The target was an SsgA family regulator of sporulation and cell division from Streptomyces. Its binding site lay across several β-strands and the adjoining loops and helices, and mixed hydrophobic patches with charged side chains.

Target sequence: MSWDVILLRLPDDVTSVQEIPANYTPDPLGRRHDVLAAVTQAVPDVDLSDPAWGELSGPTWSIELNIGSEDPVDSVMLHIRGSGDDVLTPVLRLAEALRCKALDCAEGDLITPGQTSGWHAFQQFRDRVVGPSQ

Starting 67-residue minibinder: SLLEELRRYVRRSRAGGLLAVVARRALARAARYAEDAARGEPDDPRRVLSIRGFMRLLRRLAISARQ

All structures and binding effects were computed, not measured. Each mutant was compared with the parent sequence, the best design up to that point, and its changes were retained only where stated.

## Mutant 1: position 56

The predicted effect of p.Arg56Tyr on binding was negligible. In binder helix 3, Arg56 had formed a salt bridge with target Glu107, whereas tyrosine found no lasting partner. That ion pair appeared dispensable.

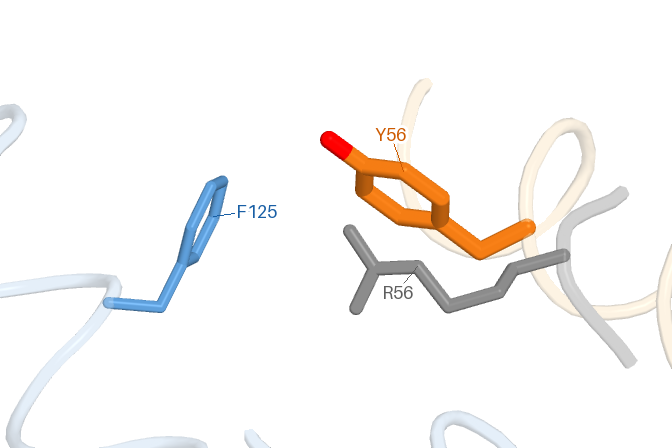
The p.Arg56Tyr change and target Phe125, with the old side chain overlaid in gray, the new in orange and the target in blue. Throughout, dashed lines are the polar contacts of just the one model drawn; a bond that most other predictions lack is treated as absent in the text.

## Mutant 2: position 60

With p.Arg60Val, recognition of the target was expected to continue essentially unaltered. This helix 3 arginine had rested against target Val17 and Gly108 and hydrogen-bonded to the backbone of Glu107 and Gly108. Valine kept none of this, although binder Ala65 now met target Ala22, perhaps compensating.

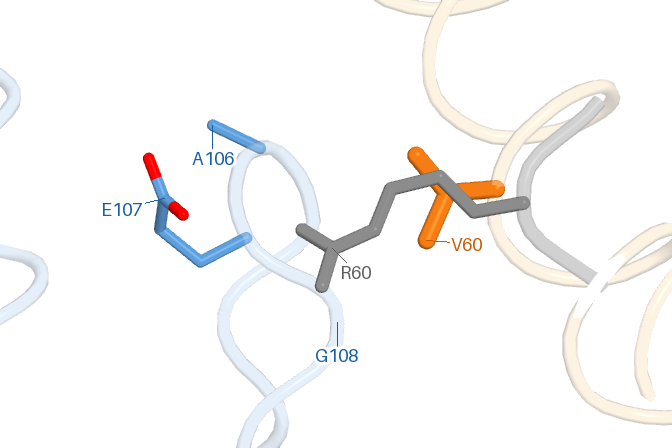
The p.Arg60Val change with target Ala106, Glu107 and Gly108.

## Mutant 3: positions 21, 49 and 53

According to the structural model, p.Val21Ile, p.Leu49Glu and p.Gly53Ala together left binding about the same. In helix 2, isoleucine preserved valine's packing against target Pro26 and Asp74. In helix 3, Ala53 made no persistent contact, and Glu49 gave up leucine's contacts with target Met1, Phe122 and Phe125, suggesting that this hydrophobic patch contributed little.

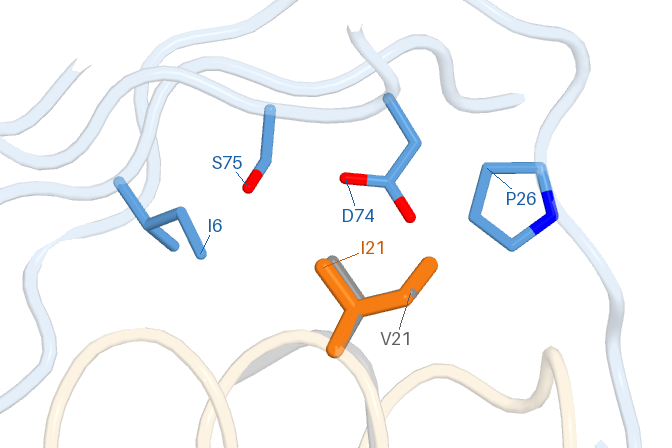
The p.Val21Ile change with target Ile6, Pro26, Asp74 and Ser75.

## Mutant 4: position 64

In the p.Ser64Ala variant, the binder's predicted hold was practically unchanged. Ser64, in helix 3, had hydrogen-bonded to the backbone of target Gln18. Alanine, lacking the hydroxyl, leaned against target Val17 in an apparently even exchange.

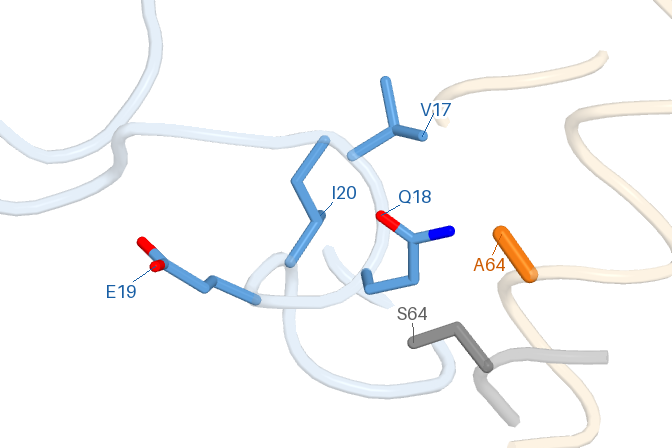
The p.Ser64Ala change with target Val17 through Ile20.

## Mutant 5: position 25

The computed effect of p.Arg25Lys was roughly neutral. From helix 2, lysine kept arginine's hydrogen bonds to the backbone of target Asn66, Ile67 and Ser75 and its packing against Met77, but lost the salt bridge to Asp74. Another long, positive hydrogen-bond donor seemed sufficient.

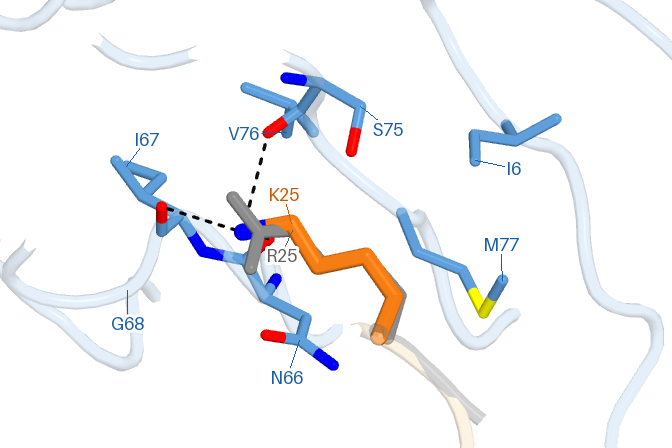
The p.Arg25Lys change with target Asn66, Ile67, Ser75 and Met77.

## Mutant 6: position 56

With p.Arg56Gln, recognition was predicted to remain much as before. Glutamine replaced the salt bridge to target Glu107 with packing against Ala106. Like tyrosine, it suggested that this position needed no positive charge.

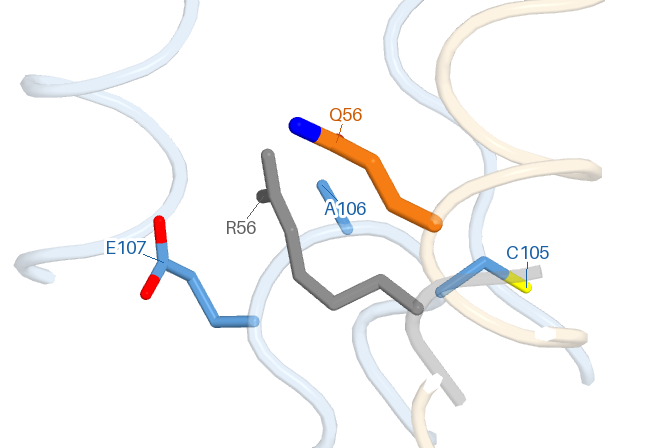
The p.Arg56Gln change with target Cys105, Ala106 and Glu107.

## Mutant 7: positions 33, 50 and 64

In the model, p.Tyr33Leu, p.Ser50Ala and p.Ser64Asp left binding largely unaffected. The changes removed hydrogen bonds to target Arg81, Asp4 and the Gln18 backbone, respectively. Binder Arg29 also lost polar links to target Asp4 and His79, while binder Arg32 gained packing against target Glu64. The contacts did not explain why these losses cost so little.

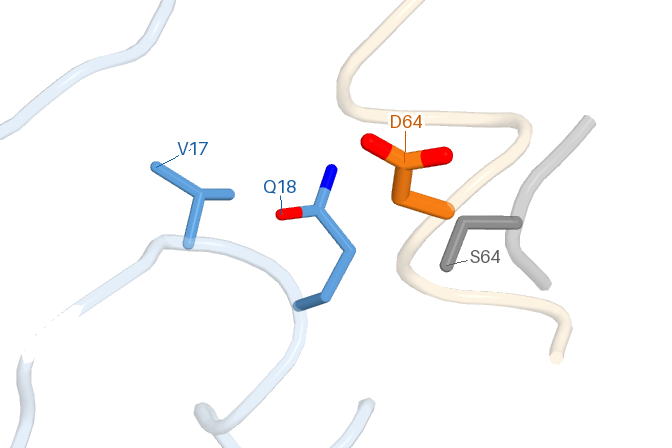
The p.Ser64Asp change with target Val17 and Gln18.

## Mutant 8: positions 25, 29 and 50

In the variant combining p.Arg25Lys, p.Arg29Lys and p.Ser50Tyr, the modelled hold was about the same. Binder Lys25 behaved as before. Lys29, also in helix 2, kept the salt bridge to target Glu64 but lost arginine's bonds to Ser2, Asp4 and His79. Binder Tyr50 lay against target Asp4 and hydrogen-bonded to His79, possibly filling the gap.

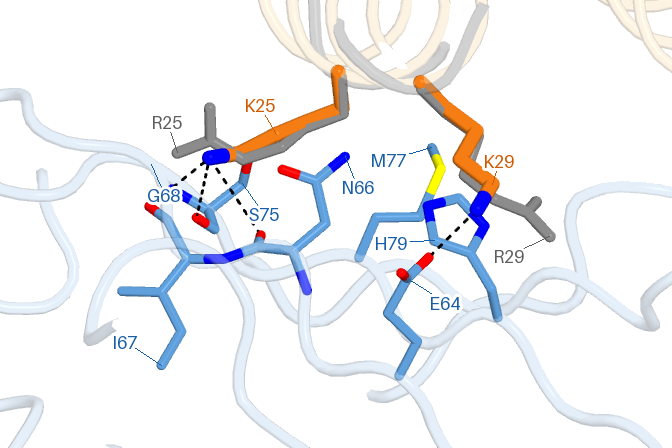
The p.Arg25Lys and p.Arg29Lys changes with target Glu64, Asn66, Met77 and His79.

## Mutant 9: positions 32 and 65

Together, p.Arg32Glu and p.Ala65Glu had no appreciable predicted effect. Binder residue 32 stayed against target Trp53 and traded a salt bridge with Glu64 for a hydrogen bond to Asn66. Binder Glu65 only grazed the target. New bonds from binder Arg14 to the backbone of target Asn23 and Tyr24 may have offset contacts lost by binder Val22 and Arg25.

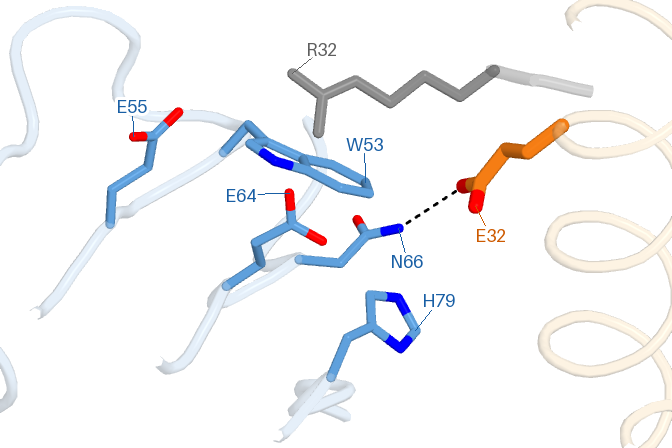
The p.Arg32Glu change with target Trp53, Glu64 and Asn66.

## Mutant 10: position 64

With p.Ser64Arg, recognition of the target was predicted to improve greatly. Serine had bonded to the backbone of target Gln18; arginine engaged that of Val17 and Ile20. Elsewhere, binder Arg14 gained hydrogen bonds to target Asn23 and Thr25, and binder Arg25 rearranged its bonds around target Asn66.

Arginine's reach and multiple donor groups probably suited the backbone carbonyls here, to which alanine and aspartate side chains could donate nothing. This mutant became the parent sequence.

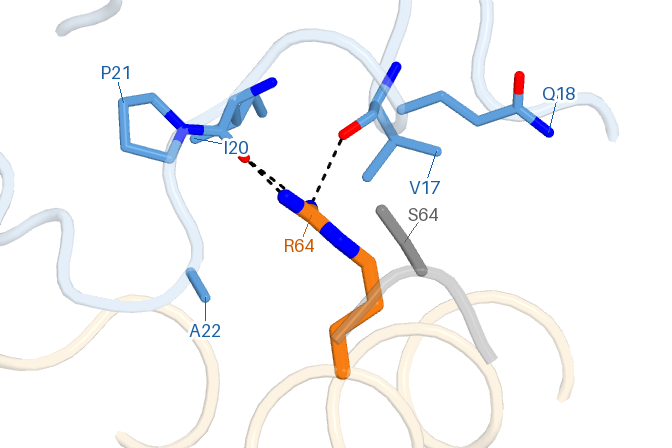
The p.Ser64Arg change with target Val17, Gln18 and Ile20.

## Mutant 11: positions 54 and 57

According to the model, p.Phe54Gln with p.Leu57Phe left binding near that of the new parent. In helix 3, residue 54 moved its packing from target Met77 to Asp4, while residue 57 kept target Val17 and Cys105 but lost Leu103. Binder Arg14 and Arg29 also lost polar contacts. Opposing effects could have cancelled.

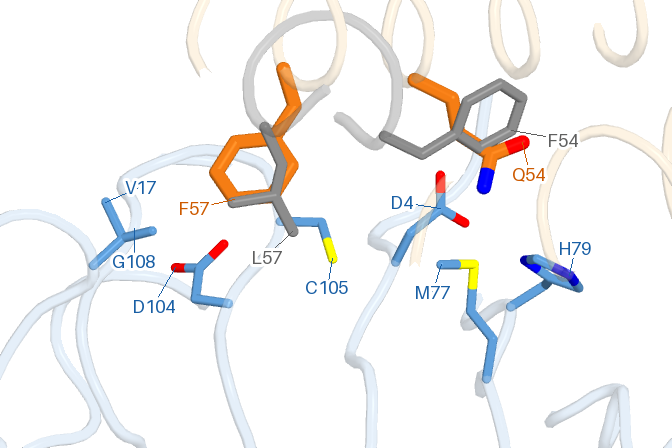
The p.Phe54Gln and p.Leu57Phe changes with target Asp4, Val17, Met77 and Cys105.

## Mutant 12: positions 46, 47 and 54

In the variant carrying p.Arg46Gly, p.Arg47Glu and p.Phe54Gln, the predicted hold was stronger. Neither helix 3 arginine had made a stable contact in the parent. Gly46 merely brushed target Met1, but Glu47 formed a salt bridge with target Arg81. Binder Gln54 retained packing against target Met77 and added packing and a hydrogen bond with Asp4.

Better charge complementarity near target Arg81 was a plausible cause, although no change was tested alone. All three entered the parent sequence.

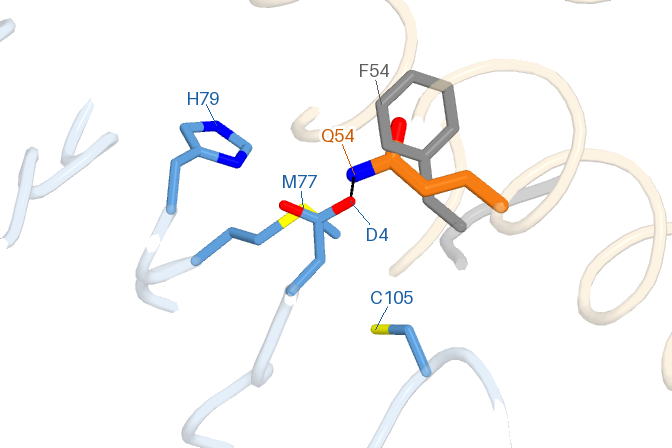
The p.Phe54Gln change with target Asp4, Met77, His79 and Cys105.

## Mutant 13: position 29

The computed effect of p.Arg29Met was negligible. Methionine stayed against target His79 but lost arginine's polar bonds to Ser2, Asp4 and His79. Removing a positive charge beside target Arg81 may have balanced the loss, although binder Arg32 now approached that residue.

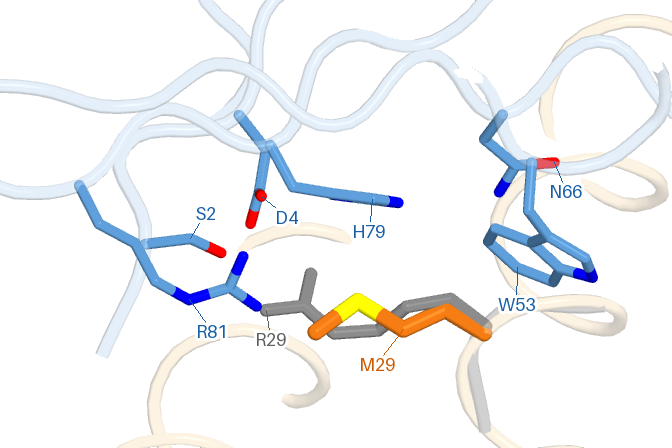
The p.Arg29Met change with target Ser2, Asp4, His79 and Arg81.

## Mutant 14: position 25

With p.Arg25Leu, recognition was predicted to deteriorate sharply. Leucine still fitted against target Asn66, Ser75 and Met77, and also reached Ile6. However, arginine's side-chain hydrogen bond to target Asn66 and salt bridge to Glu70 disappeared, as did hydrogen bonds from binder Arg14 and Val21. Since lysine had been tolerated in an earlier parent, the position appeared to need a positive, hydrogen-bonding tip as well as packing.

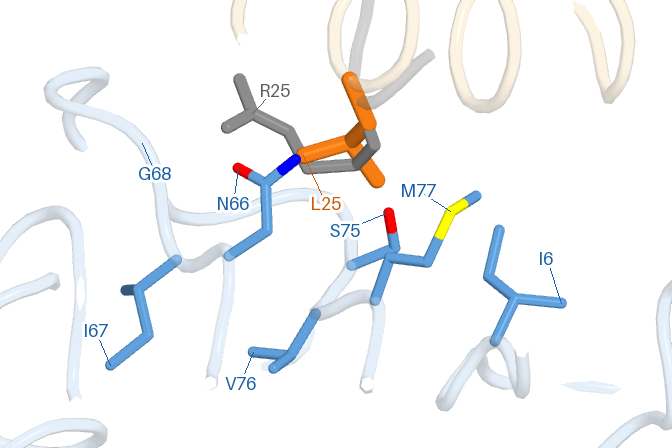
The p.Arg25Leu change with target Ile6, Asn66, Ser75 and Met77.

## Mutant 15: positions 50 and 57

In the structural model, p.Ser50Thr with p.Leu57Lys greatly decreased binding. Threonine lost serine's hydrogen bond to the backbone of target Ser2. Lysine abandoned leucine's contact with target Cys105 to bond with Ser2 and Asp4, and the binder shifted on the target. A charge at a nonpolar contact was a likely cause, though threonine's share could not be separated.

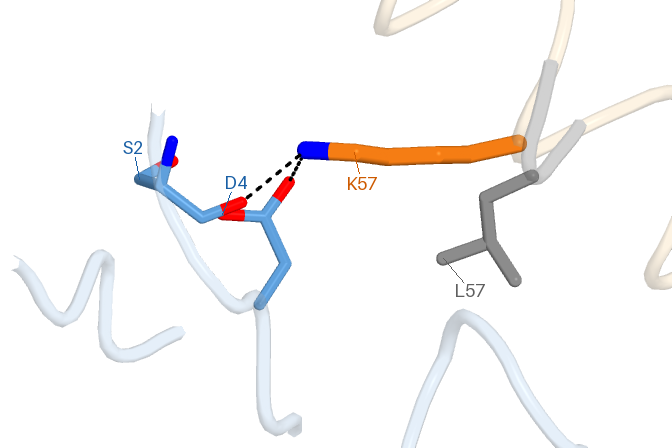
The p.Leu57Lys change with target Ser2 and Asp4, the old binder overlaid on the new pose.

## Mutant 16: positions 19 and 57

In the p.Leu19Phe and p.Leu57Phe variant, the computed hold was stronger. Binder residue 19, in helix 2, had no stable target contact before or after. Binder Phe57 extended leucine's packing from target Cys105 to include Leu103.

The larger ring may have covered this patch better, but it had brought no gain in mutant 11, so the surrounding sequence or an indirect effect of Phe19 could have mattered. Both changes joined the parent sequence.

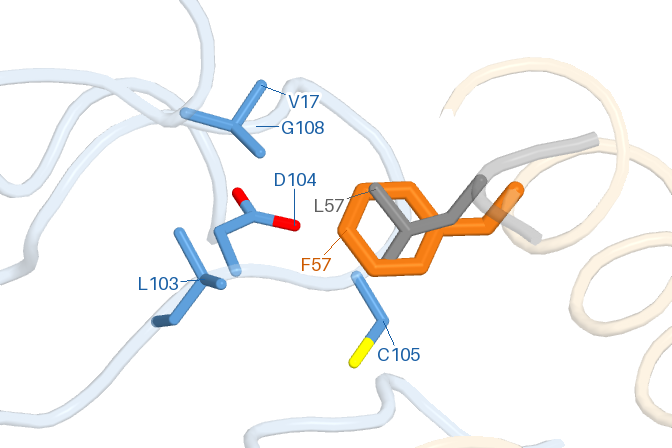
The p.Leu57Phe change with target Val17, Leu103 and Cys105.

## Mutant 17: positions 21 and 54

The predicted effect of p.Val21Ala with p.Gln54Glu was about neutral. Alanine exchanged packing against target Pro26 and Asp74 for a main-chain hydrogen bond to Ser75. Glutamate lost the hydrogen bond to target Asp4 and placed a like charge beside it; added packing against target Met77 perhaps helped compensate.

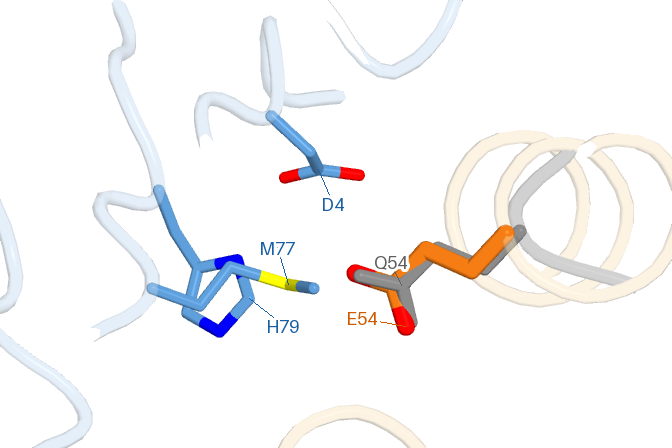
The p.Gln54Glu change with target Asp4, Met77 and His79.

## Mutant 18: positions 50 and 54

With p.Ser50Ala and p.Gln54Gly, recognition was expected to continue much as before. The smaller residues gave up hydrogen bonds to the target's Ser2 backbone and Asp4, respectively, suggesting that neither bond was essential.

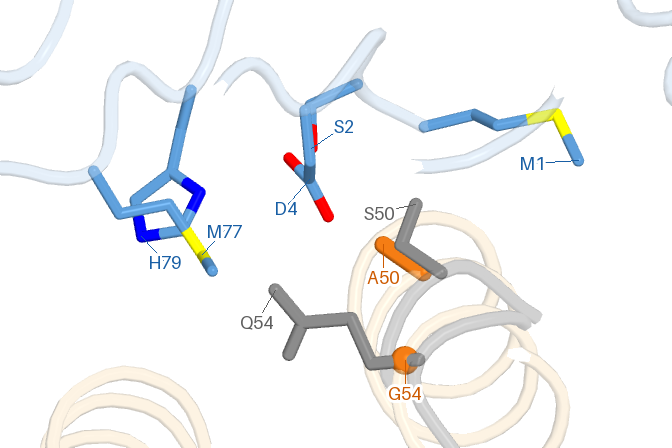
The p.Ser50Ala and p.Gln54Gly changes with target Ser2, Asp4, Met77 and His79.

## What the predictions favored

Mutant 16 ranked best, with predicted binding far better than that of the starting design. It carried p.Leu19Phe, p.Arg46Gly, p.Arg47Glu, p.Phe54Gln, p.Leu57Phe and p.Ser64Arg, and its interface was modelled with confidence.

Final sequence: SLLEELRRYVRRSRAGGLFAVVARRALARAARYAEDAARGEPDDPGEVLSIRGQMRFLRRLAIRARQ

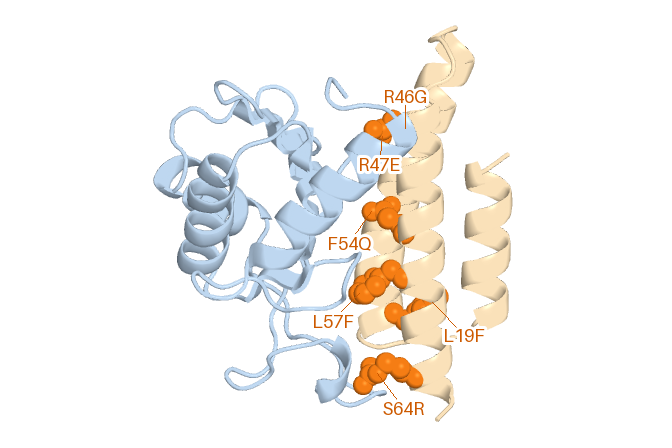
The final complex, with the target pale blue, the binder pale orange and side chains differing from the start as orange spheres.

The predictions most clearly favored long, positive hydrogen-bond donors at two binder positions: arginine at 64, reaching the backbone of target Val17, Gln18 and Ile20, and arginine or lysine at 25, beside target Asn66 and its acidic neighbors. Evidence from combined changes also supported a large hydrophobic residue at 57, against target Leu103 and Cys105, and glutamate at 47, opposite target Arg81. Binder Leu18, Val22 and Ala28, never varied, supplied nonpolar contacts with target Ile20, Ile6 and Trp53, respectively.

Binder positions 29, 32, 50, 54, 56 and 60 tolerated the loss of salt bridges or hydrogen bonds in the settings tried. The choices to avoid, according to the predictions, were a purely hydrophobic residue at 25 and, less certainly, a charged one at 57.